The starting design was an 80-residue minibinder directed at a SpoIIAA-like protein from Desulfoluna, and it lay against the target with two helices and the loop between them.

Target: MIDYIIEPEQALILIWNRGETSPRDTIRQLDAMRKDPDYSHDFDTITDITDLKTDFSRQDIVKMAQYSETLPIPKGAKVTRNAIVAPADRTFGTSRMYEQLTNGFVPFKVGVFRDWASALTWIGKNPDALDDLLKAS

Starting design: SKNEPLTKDEIDWVKALKEAGQQLADARKKLIEGEDLSEEEFEKVKHAARKYKELEGEMPKLLPEEKAENRAKQLAEAAQ

The two are predicted to dock like this:
């Protein structure tokens, strides 16, 4: 299930996908997030899948990559950075597949990391500025 | 101070943008509803996504700077 926090002052969206789910439900929930009044295509994202229990197949990852390629990006949108935090080898591997499938076909970069500190560093954000939000998770 | 009629180049830009955007929206709707895209449909998505990005990058070249804000609003409204 997708939960998210939009942090406009950091130009950042924090996303958690937890529990049992499906590629359809993940796509529907991400699409609903993009309709949030605070959402912006110019925000970087971090998606934490530490507690994702579903083992997405290759075909599931292909479908999620296809969804990302259907997104119209407004004029002048910057190239954002979309980090995935995947501590476990299995989810790290499937996240790298998503990165490879989207590379060159989406207006954003995907990075895959084992922890939040590495993800935030790659995005160029200070972990201390988000400390209270991360403690509440 | 008042909106000028769209030029032929602007009309062609709006039409091309709407066509590419509609192809992306149709594919996106299928995926949200849990349907699979065929290989042919996905090739059309990749082509439409590239075209959409190219067209979005061309809009500044169509506009004089002093009219850019008002004209961009007019083009965006026409492209909806």
């Amino acid at each position: 299930m997708i939960d998210y926090i939009i942090e406009p002052e950091q130009a950042l969206i924090l996303i958690w996908n937890r529990g049992e789910t499906s590629p359809r439900d993940t796509i529907r929930q991400l699409d609903a997030m993009r309709k949030d009044p605070d959402y912006s295509h110019d925000f970087d994202t971090i998606t934490d899948i530490t507690d994702l229990k579903t083992d997405f197949s290759r075909q599931d990852i292909v479908k999620m990559a296809q969804y990302s390629e259907t997104l119209p990006i407004p004029k002048g949108a910057k190239v954002t950075r979309n980090a995935i935090v995947a501590p476990a080898d299995r989810t790290f591997g499937t996240s790298r597949m998503y990165e490879q499938l989207t590379n060159g076909f989406v207006p954003f970069k995907v990075g895959v990391f084992r922890d939040w500190a590495s993800a935030l560093t790659w995005i160029g954000k200070n972990p201390d500025a988000l400390d209270d939000l991360l403690k509440a998770s | 101070s008042k909106n000028e009629p769209l030029t032929k180049d602007e009309i062609d830009w709006v039409k091309a943008l709407k066509e590419a955007g509609q192809q992306l929206a149709d594919a996106r709707k299928k995926l949200i509803e849990g349907e699979d895209l065929s290989e042919e449909e996905f090739e059309k998505v990749k082509h439409a996504a590239r075209k959409y990005k190219e067209l979005e990058g061309e809009m500044p070249k169509l506009l004089p700077e002093e009219k850019a804000e008002n004209r961009a609003k007019q083009l965006a409204e026409a492209a909806q």

On the binder's first helix, Leu24, Arg28 and Leu31 covered a target helix bearing Lys63, Gln66, Tyr67 and Thr70. The second helix ran from the target's Gln66 and Glu69 to its loop at Pro72 through Lys75. All structures and effects on binding described here came from computation, not from experiment. Each variant was compared with the baseline, the best design up to that point.

With Phe42His and Glu56Gln, both on the second helix, predicted affinity rose. Phe42 had only packed against the target's Gln66 and Glu69, whereas histidine hydrogen-bonded to both, plausibly suiting these polar neighbors better. Glu56 had lain against the target's Pro74 and Lys75, bonding to the Lys75 backbone; glutamine bonded to the Ile73 backbone instead. Either substitution could have been responsible, and both entered the baseline.

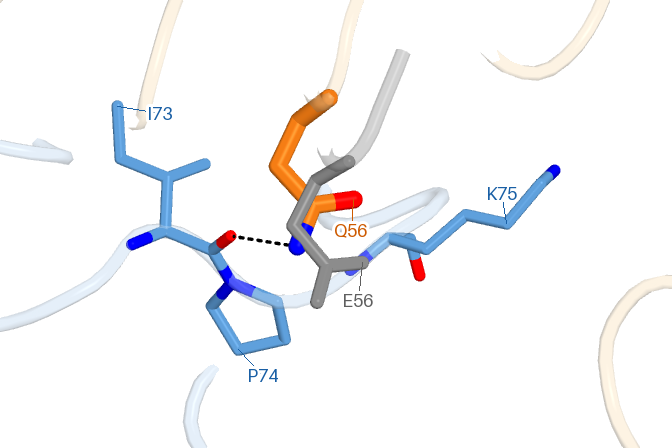
Glu56Gln beside target Ile73, Pro74 and Lys75, with the old side chain gray, the new one orange and target residues blue. These views use one predicted model apiece and draw its polar contacts as dashes; the text counts only contacts that most of the models share.

Leu31Val, on the first helix, was expected to give a much weaker binder. Leucine had reached the target's Gln66 and Tyr67, but the shorter valine reached only Tyr67. Elsewhere, binder Ile32 picked up Tyr67 while binder Tyr52 lost the target's Pro72, suggesting that the whole binder had shifted.

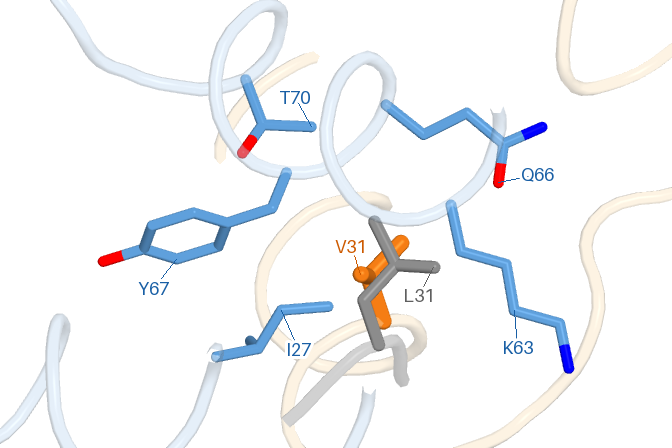
Leu31Val with target Lys63, Gln66, Tyr67 and Thr70.

The calculation disfavored Leu24Ile. This first-helix residue kept its contact with the target's Thr70 and added one with Pro72, so the contacts did not explain the result. Isoleucine branches closer to the backbone than leucine and may have fitted the helix less comfortably.

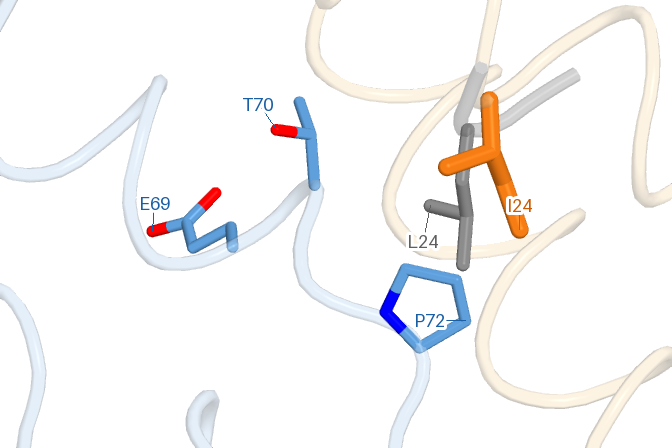
Leu24Ile with target Glu69, Thr70 and Pro72.

Predicted affinity fell with Arg28Asn. The binder's arginine had stretched along the target's Tyr67 and Thr70 and hydrogen-bonded to the Thr70 backbone. Asparagine still touched and bonded to Thr70, but lost the backbone bond and Tyr67, probably for lack of reach.

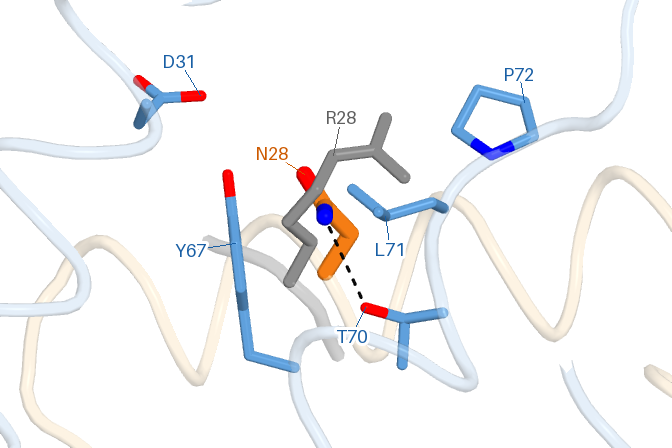
Arg28Asn with target Tyr67, Thr70 and Leu71.

Combining Arg28Thr with Asp36Tyr made the design far less likely to bind, by the model. No reliable placement emerged, so the new contacts were unknown. Threonine lacks the length with which Arg28 had spanned the target's Tyr67 and Thr70, and tyrosine lacks the charge with which Asp36, in the binder's loop, had formed a salt bridge to target Lys63. Either loss may have mattered.

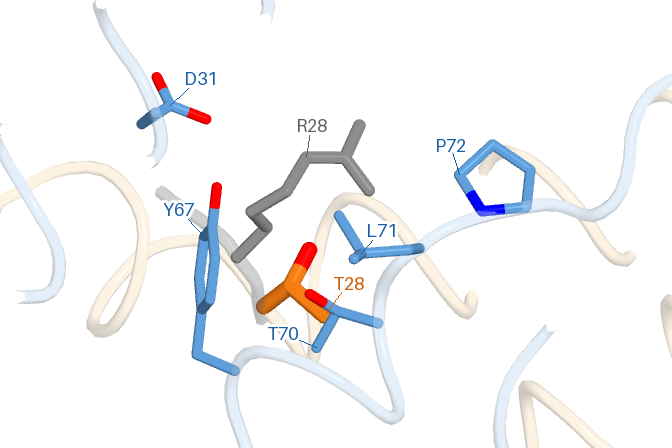
Arg28Thr, laid onto the baseline's pose, with target Tyr67, Thr70 and Leu71.

The pair Leu37Phe and Val45Ala was strongly disfavored by the calculation, which left the binder's position uncertain. Leu37 in the loop had rested on the target's Gln66, and Val45 in the second helix on Glu69 and Thr70. A rigid ring might have crowded the first site, or alanine left a gap at the second.

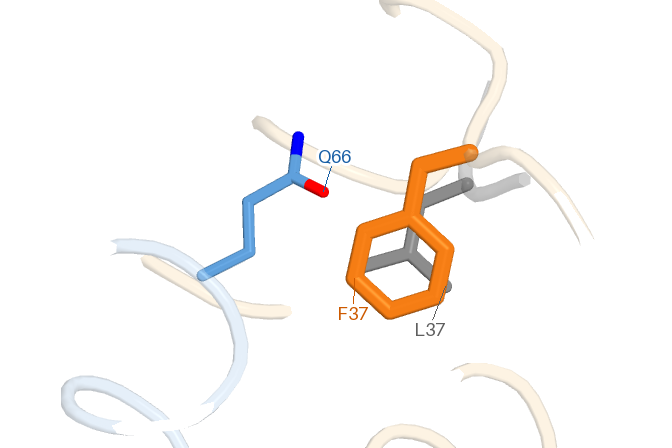
Leu37Phe beside target Gln66.

Leu24Thr with Lys46Met lowered predicted affinity sharply, and the complex had no well-defined arrangement. Leu24 had covered the target's Thr70, while Lys46 on the second helix had leaned on its Phe105. Threonine offers less nonpolar surface and methionine no charge, but their effects could not be separated.

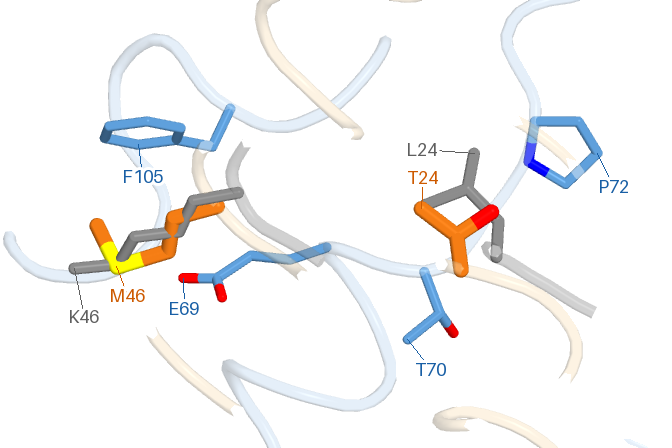
Leu24Thr and Lys46Met with target Glu69, Thr70, Pro72 and Phe105.

A variant carrying Ala27Ile and Leu31Glu on the first helix was expected to be a far weaker binder. The model could not place it with confidence. Ala27 had only grazed the target's Thr70, perhaps leaving little room for isoleucine. Glutamate would have put a charge where leucine packed against target Gln66 and Tyr67, and burying an unpaired charge is generally costly.

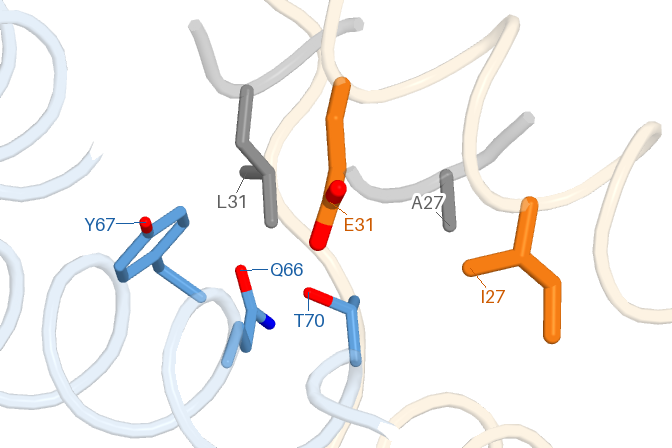
Leu31Glu and Ala27Ile, laid onto the baseline's pose, with target Gln66, Tyr67 and Thr70.

Arg28Ser together with Leu31Phe brought a steep fall in predicted affinity, with no dependable docked structure. Both original residues had touched the target's Tyr67. Serine was presumably too short to replace arginine, and phenylalanine, though hydrophobic, may have been too bulky for leucine's place.

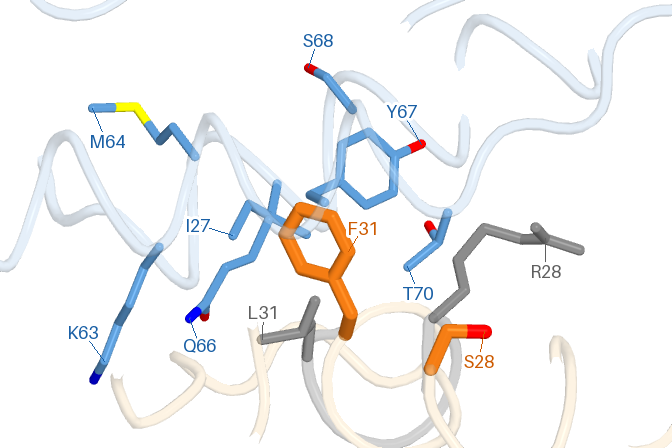
Leu31Phe and Arg28Ser, laid onto the baseline's pose, with target Gln66, Tyr67 and Thr70.

Gly34Trp and Glu66Asp, both in binder loops, were favored by the calculation. Glycine, having no side chain, had scarcely met the target's Arg24. Tryptophan spread across target Pro23, Arg24, Asp60, Lys63 and Met64, with a backbone hydrogen bond to Lys63, and binder Ile32 gained contact with target Tyr67. Binder position 66 had no consistent contact before or after. The newly covered surface was therefore the likelier cause, though tryptophan was not tested alone. Both substitutions were carried forward.

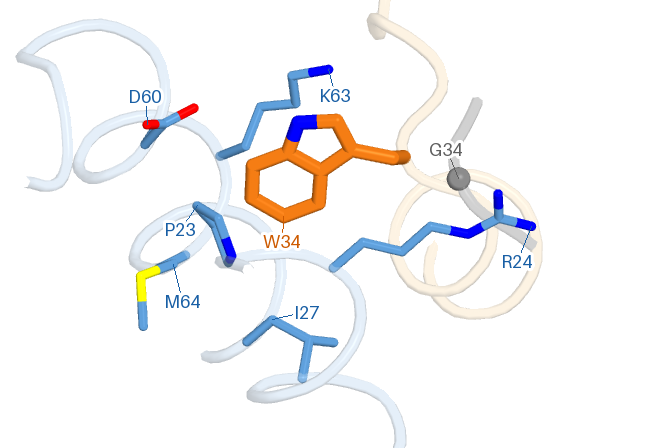
Gly34Trp with target Pro23, Arg24, Asp60, Lys63 and Met64.

By the model, Ala49Lys left the design much less likely to bind. This second-helix alanine had just brushed the target's Glu69, and a lysine might in principle have paired with that acid. No trustworthy placement was found, however, possibly because the site had no room for a long side chain.

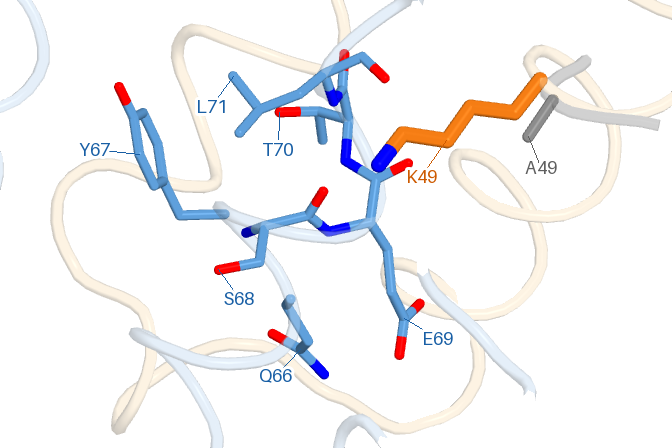
Ala49Lys, laid onto the baseline's pose, with target Gln66, Glu69 and Thr70.

Predicted affinity dropped heavily with Ile32Arg and Glu33Tyr, at the end of the first helix, and the binding geometry became uncertain. Ile32 had packed on the target's Asp31 and Tyr67, while Glu33 had lightly touched its Arg24. The pair removed a compact hydrophobic group and made the binder more positive near a target arginine, either of which could have hurt.

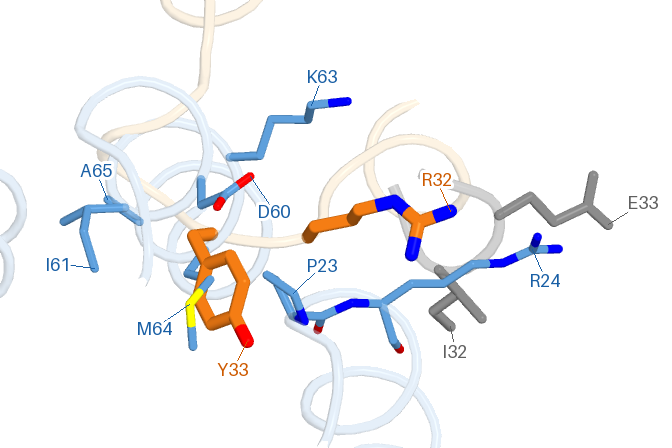
Ile32Arg and Glu33Tyr, laid onto the baseline's pose, with target Pro23, Arg24, Lys63 and Met64.

Leu24Lys with Pro60Ala was also expected to bind far more weakly, and yielded no settled orientation. Lysine replaced the leucine on the target's Thr70 with a flexible, charged chain. Pro60, on the second helix, had made only glancing contact with target Lys75, but removing a proline can alter the backbone, so the cause remained open.

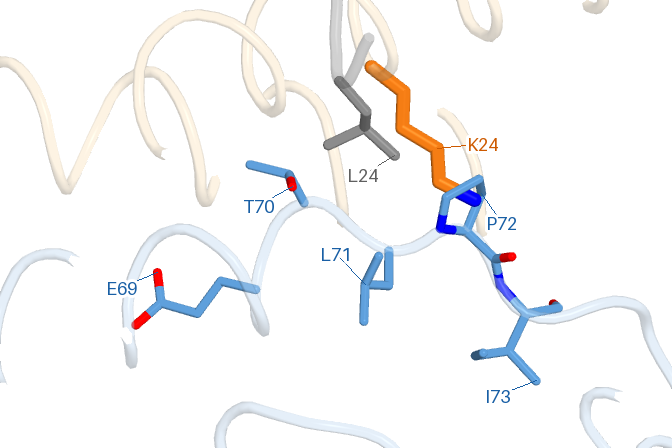
Leu24Lys, laid onto the baseline's pose, with target Glu69, Thr70 and Pro72.

The calculation strongly disfavored Arg28Trp. Tryptophan still packed on the target's Tyr67 and Thr70, and added packing and a hydrogen bond with its Asp31. Binder Ile32 meanwhile left target Tyr67 for Ile27 and made a backbone bond to the target's Arg28. Like asparagine, tryptophan gave up the positive charge and the bond to the Thr70 backbone, and the new contacts apparently could not compensate.

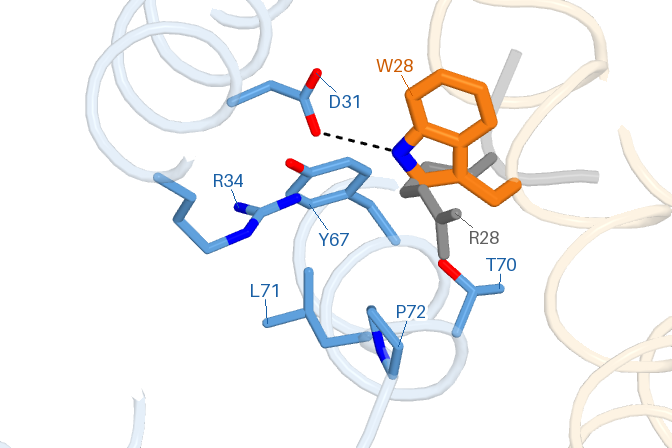
Arg28Trp with target Asp31, Tyr67 and Thr70.

Making Arg28Gln and Asp36Gln together cut predicted affinity severely. Without a credible model of the complex, only the old contacts offered clues. Glutamine can hydrogen-bond but is neutral, so it could not reproduce Asp36's salt bridge to target Lys63, and it may have fallen short of the target's Thr70 backbone, which arginine had reached.

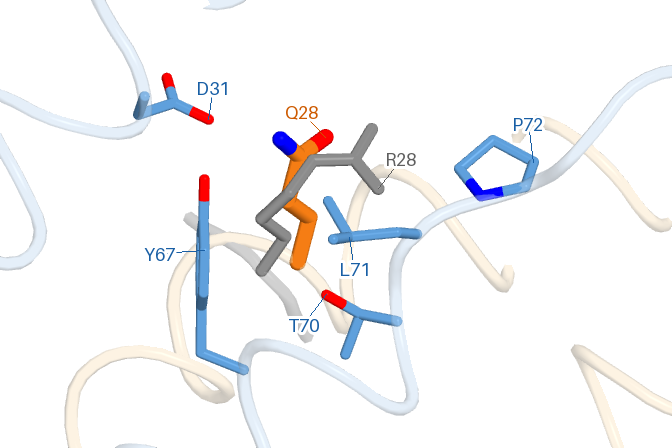
Arg28Gln, laid onto the baseline's pose, with target Tyr67, Thr70 and Leu71.

Ile32His was expected to be a weaker binder. Histidine kept isoleucine's contact with the target's Tyr67, exchanged target Asp31 for target Arg28, and made a backbone hydrogen bond to Arg24. A flat, polar ring may have filled this spot less well than an aliphatic side chain.

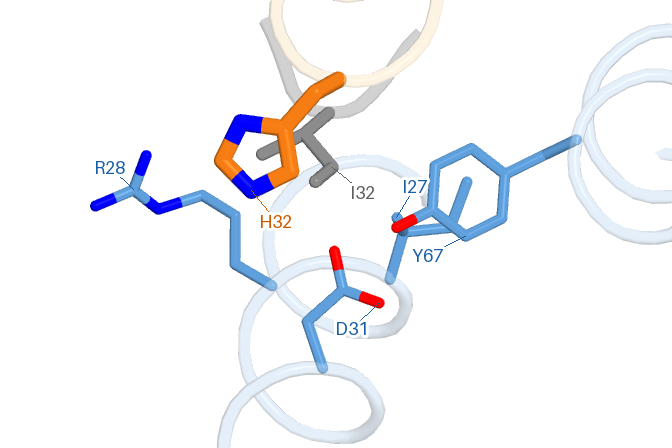
Ile32His with target Ile27, Arg28, Asp31 and Tyr67.

Lys46Arg made the design more likely to bind, by the model. In this baseline the lysine had only skimmed the target's Glu69. Arginine formed a salt bridge with it and packed against both Glu69 and Phe105, probably because its longer side chain and broad, charged tip suited an acid and an aromatic ring side by side. The substitution was kept.

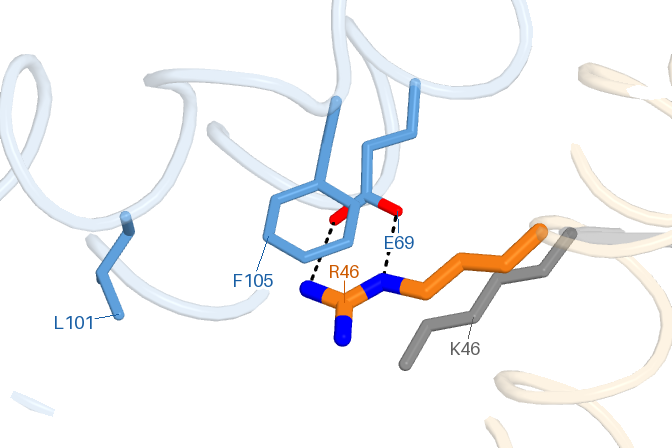
Lys46Arg with target Glu69, Leu101 and Phe105.

That variant was the best overall, carrying Gly34Trp, Phe42His, Lys46Arg, Glu56Gln and Glu66Asp. It had a confidently modelled interface and was expected to be a much stronger binder than the starting design.

Final design: SKNEPLTKDEIDWVKALKEAGQQLADARKKLIEWEDLSEEEHEKVRHAARKYKELQGEMPKLLPEDKAENRAKQLAEAAQ

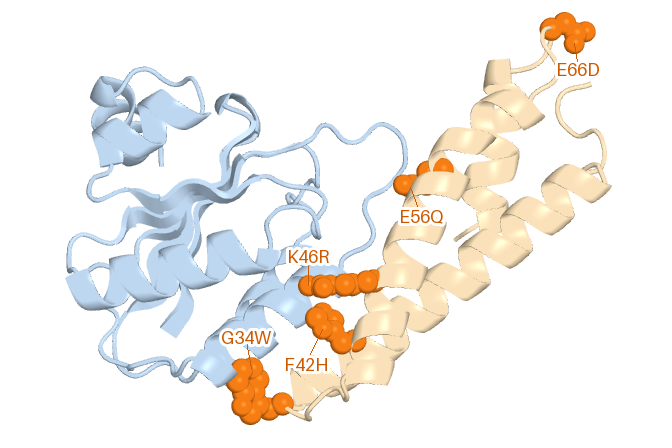
The final complex, with the target pale blue, the binder pale orange and side chains that differ from the start as orange spheres.

The predictions favored a binder that covered the target's Tyr67 and Thr70 with closely fitted side chains: leucines at binder positions 24 and 31, isoleucine at 32, and arginine at 28 reaching the Thr70 backbone. Around that center, they favored arginine at 46 for target Glu69 and Phe105. As parts of paired changes, they also favored tryptophan at 34 on the patch around target Pro23 and Lys63, histidine at 42 beside Glu69, and glutamine at 56 against the Ile73 backbone. The best design retained Asp36 opposite target Lys63, along with Leu37 and Val45, though none was varied alone. The changes to avoid, by these predictions, were replacing binder Arg28, putting side chains branched near the backbone at 24 or 31, placing histidine at 32, and exchanging the small Ala49 for lysine.